Designing a minibinder for a Glomeraceae oxidoreductase domain protein

The target is the oxidoreductase N-terminal domain-containing protein from Glomeraceae.

Target sequence: MVVSNKGVLFKAIPTGHPVIGEHFEVVDRTIDIENFKLGENELLLKNAYISLDPYIRERMREPHIESYIPPFHVGKVMVGDGTSVVIKSTHPQYHEGDIVAGFTAFIPIGRG

Starting binder sequence: GRAVLVRMIQGDISTYFLQITFRDPKDGKEKEVTINVVFENDSGDILMIEVMSNDRKIRKALRRKLKKMSLKEIEKYLRELHKKYSQ

Co-folded model of the target and the binder:
């Protein structure tokens, strides 16, 4: 069974206001749960919710510019604070259905 | 001490999560350290490093050390820390 797993791809560093389709876009990196193989002490997560950080624009900068918060990387999914659901686990302390807080790929607000 | 090490896989990215708690023999105080290293699965490119701790000196030293490492070096280092503080 293949399930949806949406994220936001950072495409280009904006010089003005960020624009959907130009600087970032929604992508779906689907997961084949049955065939996904885990090594030891690993979790497979599905994104559930991501917190919109007021400093997201600061993260859309050139990577050589220093800041108190890490930049996003062109060509990679955007990541931030959020929650995810454990859908597979080989770790003794985490189980399917558990909710974990931490860094996760962005998903569109109100979709999730 | 106590220690948890896990790799969390989410789409094209993963996070190595290490949390350790120990009593520092230097001052007798309980210290907590959390390390998150976010990377792209296929390339191994590091996207983010976060170090949290109730001890500012430990936090700064670990950030500096981790920023100099490749993902492979980080994997080895986190496993060593996990082993050390799981005793």
């Amino acid at each position: 069974m293949v399930v949806s797993n949406k994220g936001v791809l950072f495409k280009a560093i904006p010089t003005g206001h960020p624009v959907i389709g130009e600087h970032f876009e929604v992508v779906d990196r689907t997961i084949d749960i049955e065939n996904f193989k885990l090594g030891e002490n690993e979790l497979l997560l599905k994104n559930a919710y991501i917190s919109l950080d007021p400093y997201i624009r600061e993260r859309m900068r050139e990577p050589h510019i220093e800041s108190y918060i890490p930049p996003f990387h062109v060509g990679k999914v955007m990541v931030g604070d959020g929650t995810s659901v454990v859908i597979k686990s080989t770790h003794p302390q985490y189980h399917e259905g558990d909710i974990v807080a931490g860094f996760t790929a962005f998903i569109p607000i109100g979709r999730g | 001490g106590r220690a948890v090490l896990v790799r969390m896989i989410q789409g094209d990215i993963s996070t190595y999560f290490l949390q350790i708690t120990f009593r520092d023999p230097k001052d007798g105080k309980e210290k907590e350290v959390t390390i998150n290293v976010v990377f792209e699965n296929d390339s191994g490119d590091i996207l983010m490093i976060e170090v949290m701790s109730n001890d500012r000196k430990i936090r700064k030293a670990l950030r500096r050390k981790l920023k100099k490492m490749s993902l492979k070096e980080i994997e080895k280092y986190l496993r060593e820390l996990h082993k050390k503080y799981s005793q």

All structures and outcomes here come from computed predictions, not from measurements.

1. Compared with the reference (the best design so far, here the starting binder), is the mutant with I9V and F17Y predicted to bind more strongly or more weakly? Result: Neither; it is about equivalent, and the reference stays. On the binder's first strand, V9 keeps the backbone hydrogen bonds to target L43 and L45 and the packing against F36, while trading contact with target E42 for L44. A smaller branched side chain seems sufficient here. Binder position 17 only grazes target Y94 with either ring.

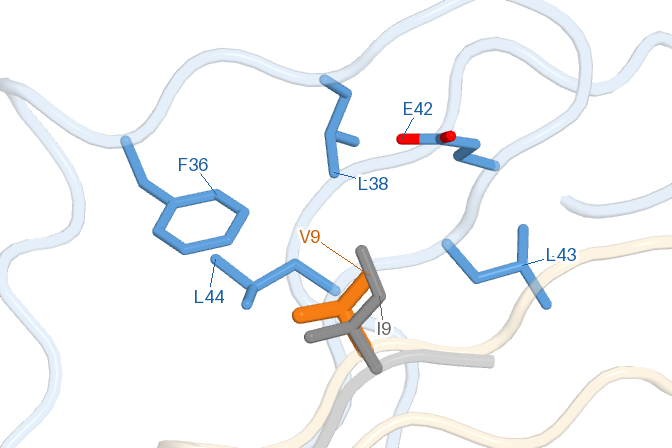
Binder replacement I9V, with the old side chain in gray, the new one in orange, and target F36, L38, E42, L43 and L44 in blue. Dashes in these pictures mark polar contacts in a single prediction; the text counts only contacts that most of the models share.

2. Say we put R7N and Q10L into the binder: is the prediction a gain, a loss or no real change in binding? Result: A loss, so neither is kept. Binder N7 preserves the backbone pairing with target N41 and L43, but offers E42 a hydrogen bond in place of a salt bridge. Binder L10 touches more of the target, including N47 and A105, yet cannot hydrogen-bond to T104. Binder L47 also loses hold of target H73. The weakened polar contacts may explain the loss, though neither replacement is tested alone.

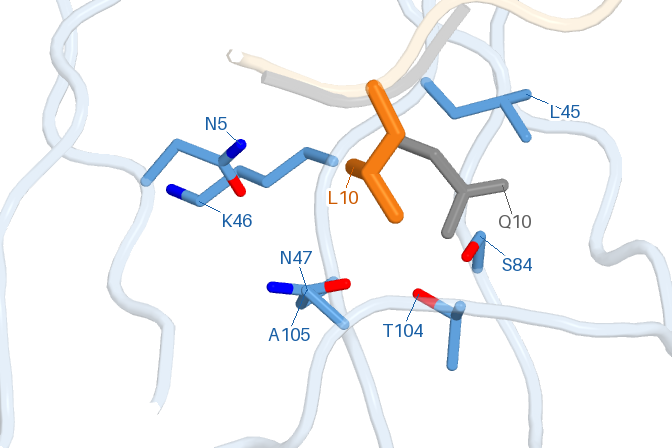
Binder replacement Q10L, with target L45, K46, N47, T104 and A105.

3. Would L5F with E40T be a step backward for predicted binding? Result: No, more like standing still, and the reference is unchanged. Binder position 5 hydrogen-bonds to target H91 through its backbone, which phenylalanine can do just as leucine does. On the binder's third strand, T40 still rests against target K76 but gives up the salt bridge. The backbone hydrogen bond from binder L47 to target H73 also disappears, suggesting that neither interaction is essential.

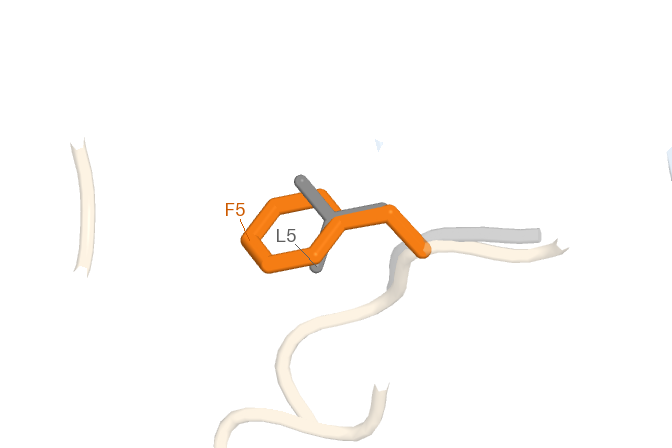
Binder replacement L5F, with no target residue near enough to draw.

4. Is the mutant with L5V and E40L a predicted improvement over the reference? Result: No, it is on par and is set aside. Binder V5 retains the backbone bond to target H91, and binder L40 lies against target K76 without pairing with its charge. Lysine has a long hydrocarbon stem, which may be why a nonpolar neighbor serves as well as glutamate. Losses elsewhere, including binder V6 against target Y94, carry no evident net cost.

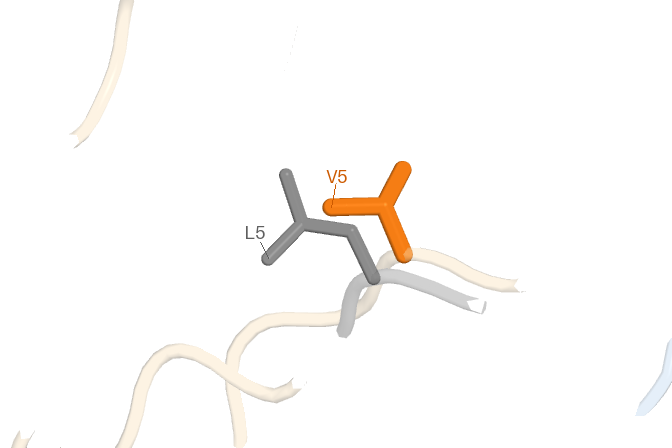
Binder replacement L5V, with no target residue within drawing range.

5. How is modelled binding affected by L5Y and I13L? Result: It hardly is, so the reference stands. Binder Y5 makes the same backbone bond to target H91. On the binder's second strand, L13 sits against target V79 as isoleucine does, so this hydrophobic contact appears to accept either branching pattern.

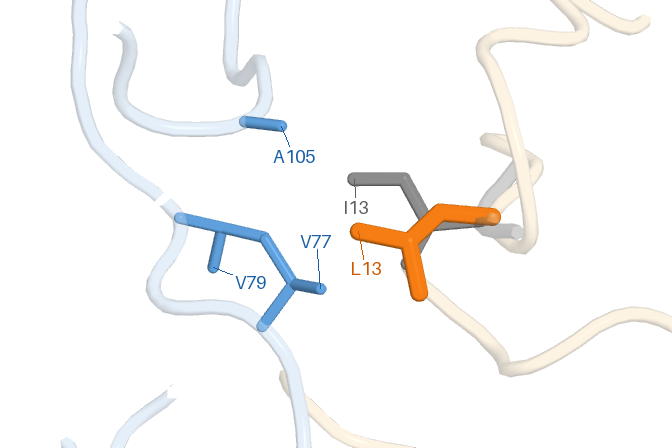
Binder replacement I13L, with target V77, V79 and A105.

6. Which better describes the mutant with L5A and M48F: a stronger predicted binder than the reference, or a weaker one? Result: Neither; it is comparable and is not adopted. Even alanine at binder position 5 maintains the bond to target H91. On the binder's fourth strand, F48 covers target P70 and F103 just as methionine does, so the ring finds no new partner. Binder V6 meanwhile exchanges contact with target Y94 for E42.

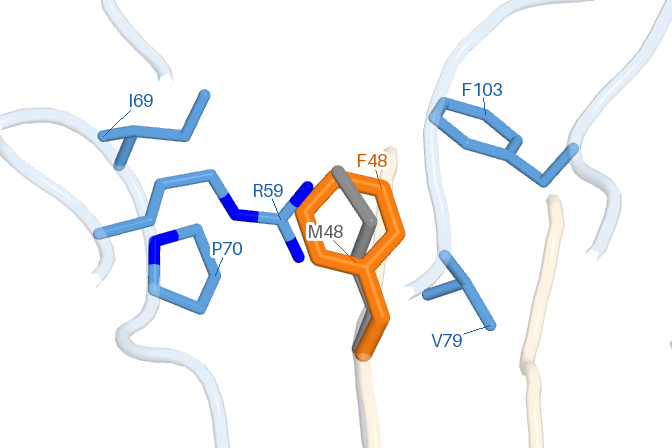
Binder replacement M48F, with target R59, I69, P70, V79 and F103.

7. Suppose the binder carries R7Y and I9Y: gain, loss or no real change in expected binding? Result: A large loss, and both are dropped. The mutant cannot be placed reliably on the target, so its contacts are unknown. In the reference, both positions pair with the target's backbone along N41 to L45, while binder R7 forms a salt bridge with target E42 and binder I9 nestles against target F36. Removing the charge and adding bulky rings may disrupt this strand pairing.

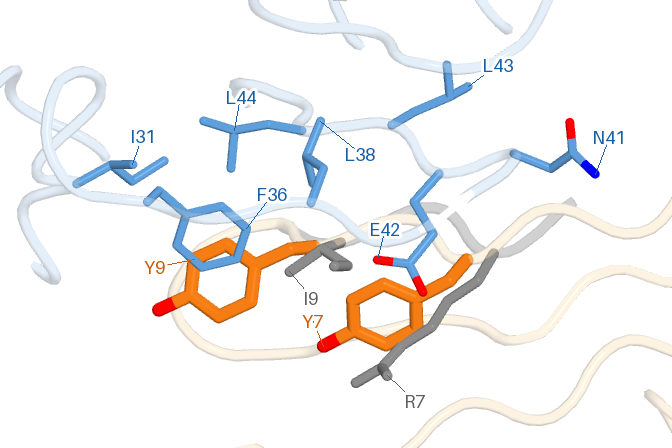
Binder replacements R7Y and I9Y, with target F36, N41, E42, L43 and L44.

8. Would Q10D with E50F set predicted binding back? Result: No, it is a step forward, and this mutant becomes the reference. Binder Q10 lies against target L45 and T104 and hydrogen-bonds to T104. D10 keeps that bond, adds a salt bridge and a backbone hydrogen bond with target R29, and hydrogen-bonds to target N5, N47 and the A105 backbone. A short acid seems well matched to this polar site, although binder D12 stops packing against R29. Binder F50 meets target F103 as glutamate does, now with a nonpolar ring. Either replacement, or both, could supply the gain.

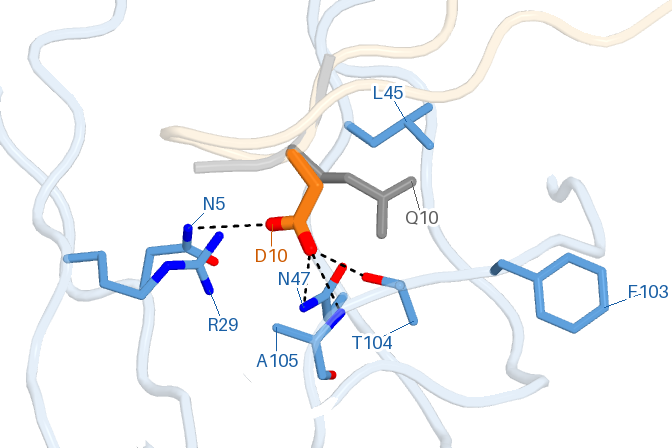
Binder replacement Q10D, with target N5, R29, N47, T104 and A105.

9. Does the mutant with G44D and R63F improve on the reference in computed binding? Result: Yes, it is an improvement, and both replacements pass into the new reference. Binder position 44 is in a loop and position 63 is in the first helix. Neither has a lasting contact with the target before or after, so the contacts do not explain the gain.

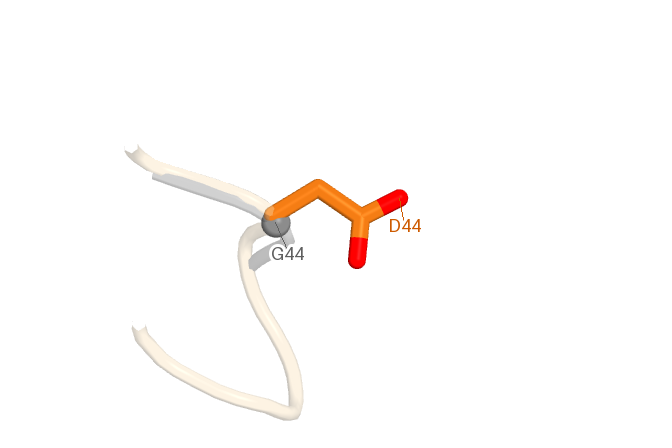
Binder replacement G44D, with no target residue close enough to show.

10. How do F17Y and L47I affect predicted binding? Result: Negatively, so the reference holds. Binder position 17 still only brushes target Y94. On the binder's fourth strand, I47 stays against target H73 but loses the backbone bond to it and the packing against target K76. Since F17Y also appears in the neutral mutant 1, L47I is the likelier cause, perhaps because branching next to the backbone fits less well. The missing bond alone is a weak explanation, as mutant 3 loses it without penalty.

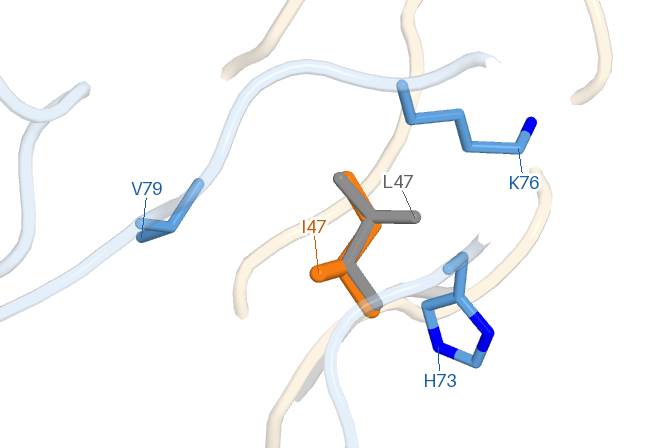
Binder replacement L47I, with target H73, K76 and V79.

11. Is the mutant with R7L and G11E expected to bind more strongly or more weakly than the reference? Result: Far more weakly, and it is discarded. No dependable bound arrangement emerges. Leucine cannot reproduce the salt bridge from binder R7 to target E42. Binder G11 sits in a loop just within reach of target N5 and R29, where glutamate could crowd the site or restrict the backbone. Both explanations remain inferences.

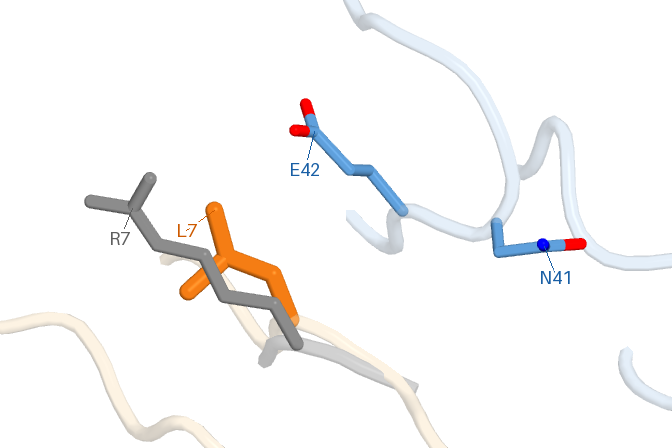
Binder replacement R7L, with target N41 and E42.

12. Say we introduce D10S and L47F: gain, loss or no real change in modelled binding? Result: A large loss; neither is carried forward. Binder S10 hydrogen-bonds to target N47, but the aspartate's links to target R29, N5, T104 and A105 are gone. Binder F47 still lies against target H73 and K76, without the backbone bond, and binder I13 parts from target V77. Losing the charged network is a plausible cause, though the larger ring may contribute.

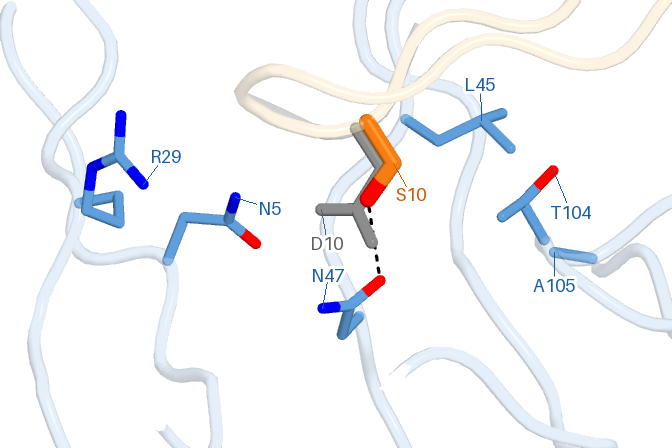
Binder replacement D10S, with target N5, R29, N47, T104 and A105.

13. Would L47H with M48V be a step backward for this binder? Result: Yes, predicted binding worsens greatly, and the reference remains. Binder H47 touches target H73 but loses the backbone bond and the contact with target K76. Binder V48 still reaches target P70 and F103, while binder I13 loses target V77. A more polar residue beside a shorter one may cover this surface poorly, but their effects cannot be separated.

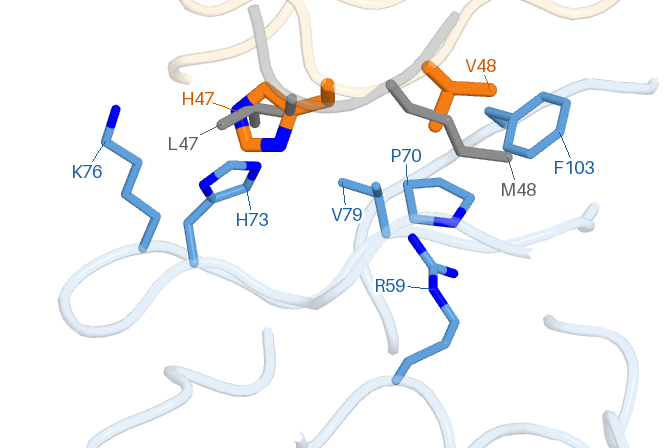
Binder replacements L47H and M48V, with target P70, H73, K76, V79 and F103.

14. Is the mutant with E40A and I46V predicted to bind better than the reference? Result: Yes, it is an improvement and takes over as the reference. Binder A40 keeps touching target K76 without the salt bridge, again suggesting that this charge pair is dispensable. In a binder loop, position 46 only skims target H73 as either isoleucine or valine. No new contact accounts for the gain, and neither replacement can be credited alone.

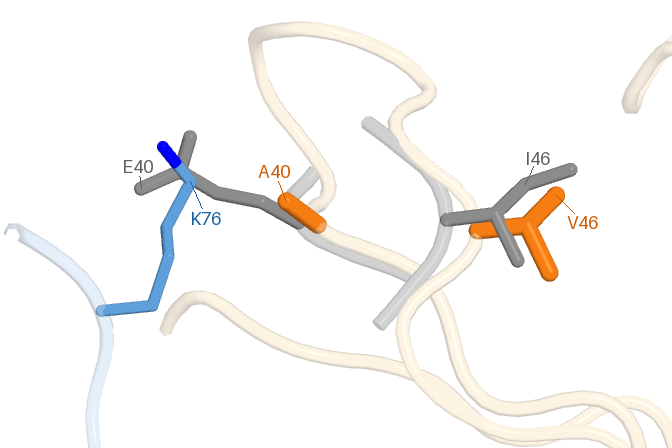
Binder replacements E40A and I46V, with target K76.

15. What happens to computed binding with L5V and D10R? Result: It falls sharply, so the reference is retained. Binder V5 keeps its backbone bond to target H91, as in the neutral mutant 4, which points toward D10R. Binder R10 hydrogen-bonds to target S84 and abandons the aspartate's network, plausibly because it is too long and shares the positive charge of target R29. Binder V6 and A40 also lose target Y94 and K76, respectively.

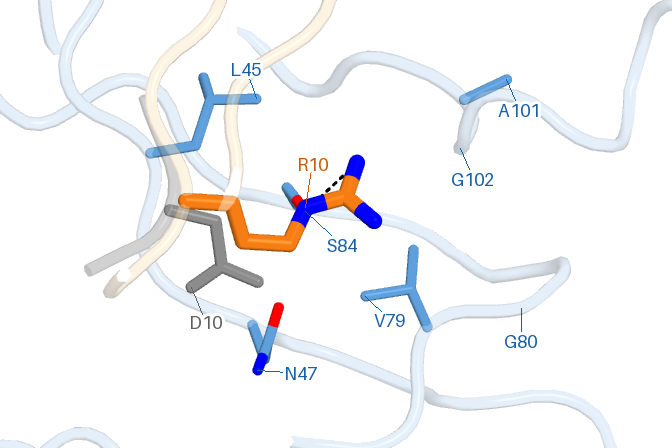
Binder replacement D10R, with target L45, N47, V79 and S84.

16. Which describes the mutant with D10N and V38I: a stronger predicted binder than the reference, or a weaker one? Result: A much weaker one, and it is not kept. Binder N10 hydrogen-bonds to target N5 and N47 and rests on L45, but loses target R29, T104 and A105. Asparagine is nearly the shape of aspartate, which suggests that the charge matters. However, binder I38 on the third strand keeps target F103 while losing V79, so it may share responsibility.

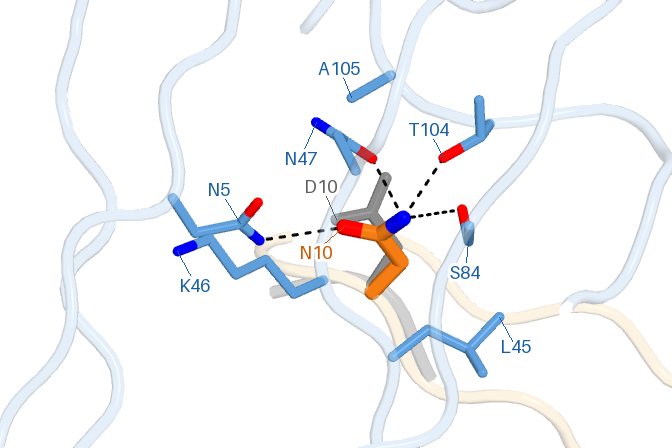
Binder replacement D10N, with target N5, L45, N47, T104 and A105.

The best design overall is mutant 14, which carries Q10D, E40A, G44D, I46V, E50F and R63F. Its interface is modelled with confidence, and it is predicted to bind far better than the starting binder.

Final binder sequence: GRAVLVRMIDGDISTYFLQITFRDPKDGKEKEVTINVVFANDSDDVLMIFVMSNDRKIRKALFRKLKKMSLKEIEKYLRELHKKYSQ

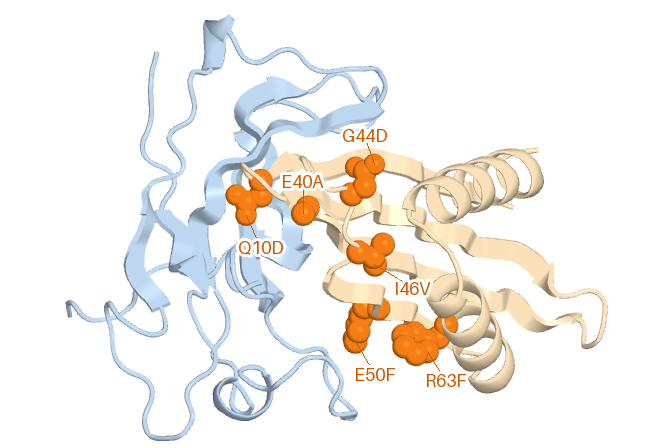
The whole final complex, with the target in pale blue, the binder in pale orange and the side chains that differ from the start as orange spheres.

The predictions favor a binder whose first strand pairs with the target backbone along N41 to L45. That strand does well with arginine at position 7 facing target E42, a compact hydrophobic residue (isoleucine or valine) at 9 against target F36, and aspartate at 10 engaging target R29, N5, T104 and A105. Every mutant that removes this aspartate fares far worse, although each carries a second replacement.

They also favor nonpolar cover over target P70, V77, V79 and F103, supplied by binder I13, V38, M48 and F50, with leucine at 47 beside target H73. Leucine at binder position 13 and phenylalanine at 48 appear acceptable. Binder position 5 works through its backbone and tolerates small or large side chains, and position 40 needs no acid opposite target K76.

With the caution that all replacements come in pairs, the predictions argue against removing the charge at binder position 7, adding bulk at 9 or 11, exchanging D10 for a neutral or positive residue, or replacing L47 with isoleucine, phenylalanine or histidine. V38I and M48V are also suspect, since each appears only in a mutant with much weaker predicted binding.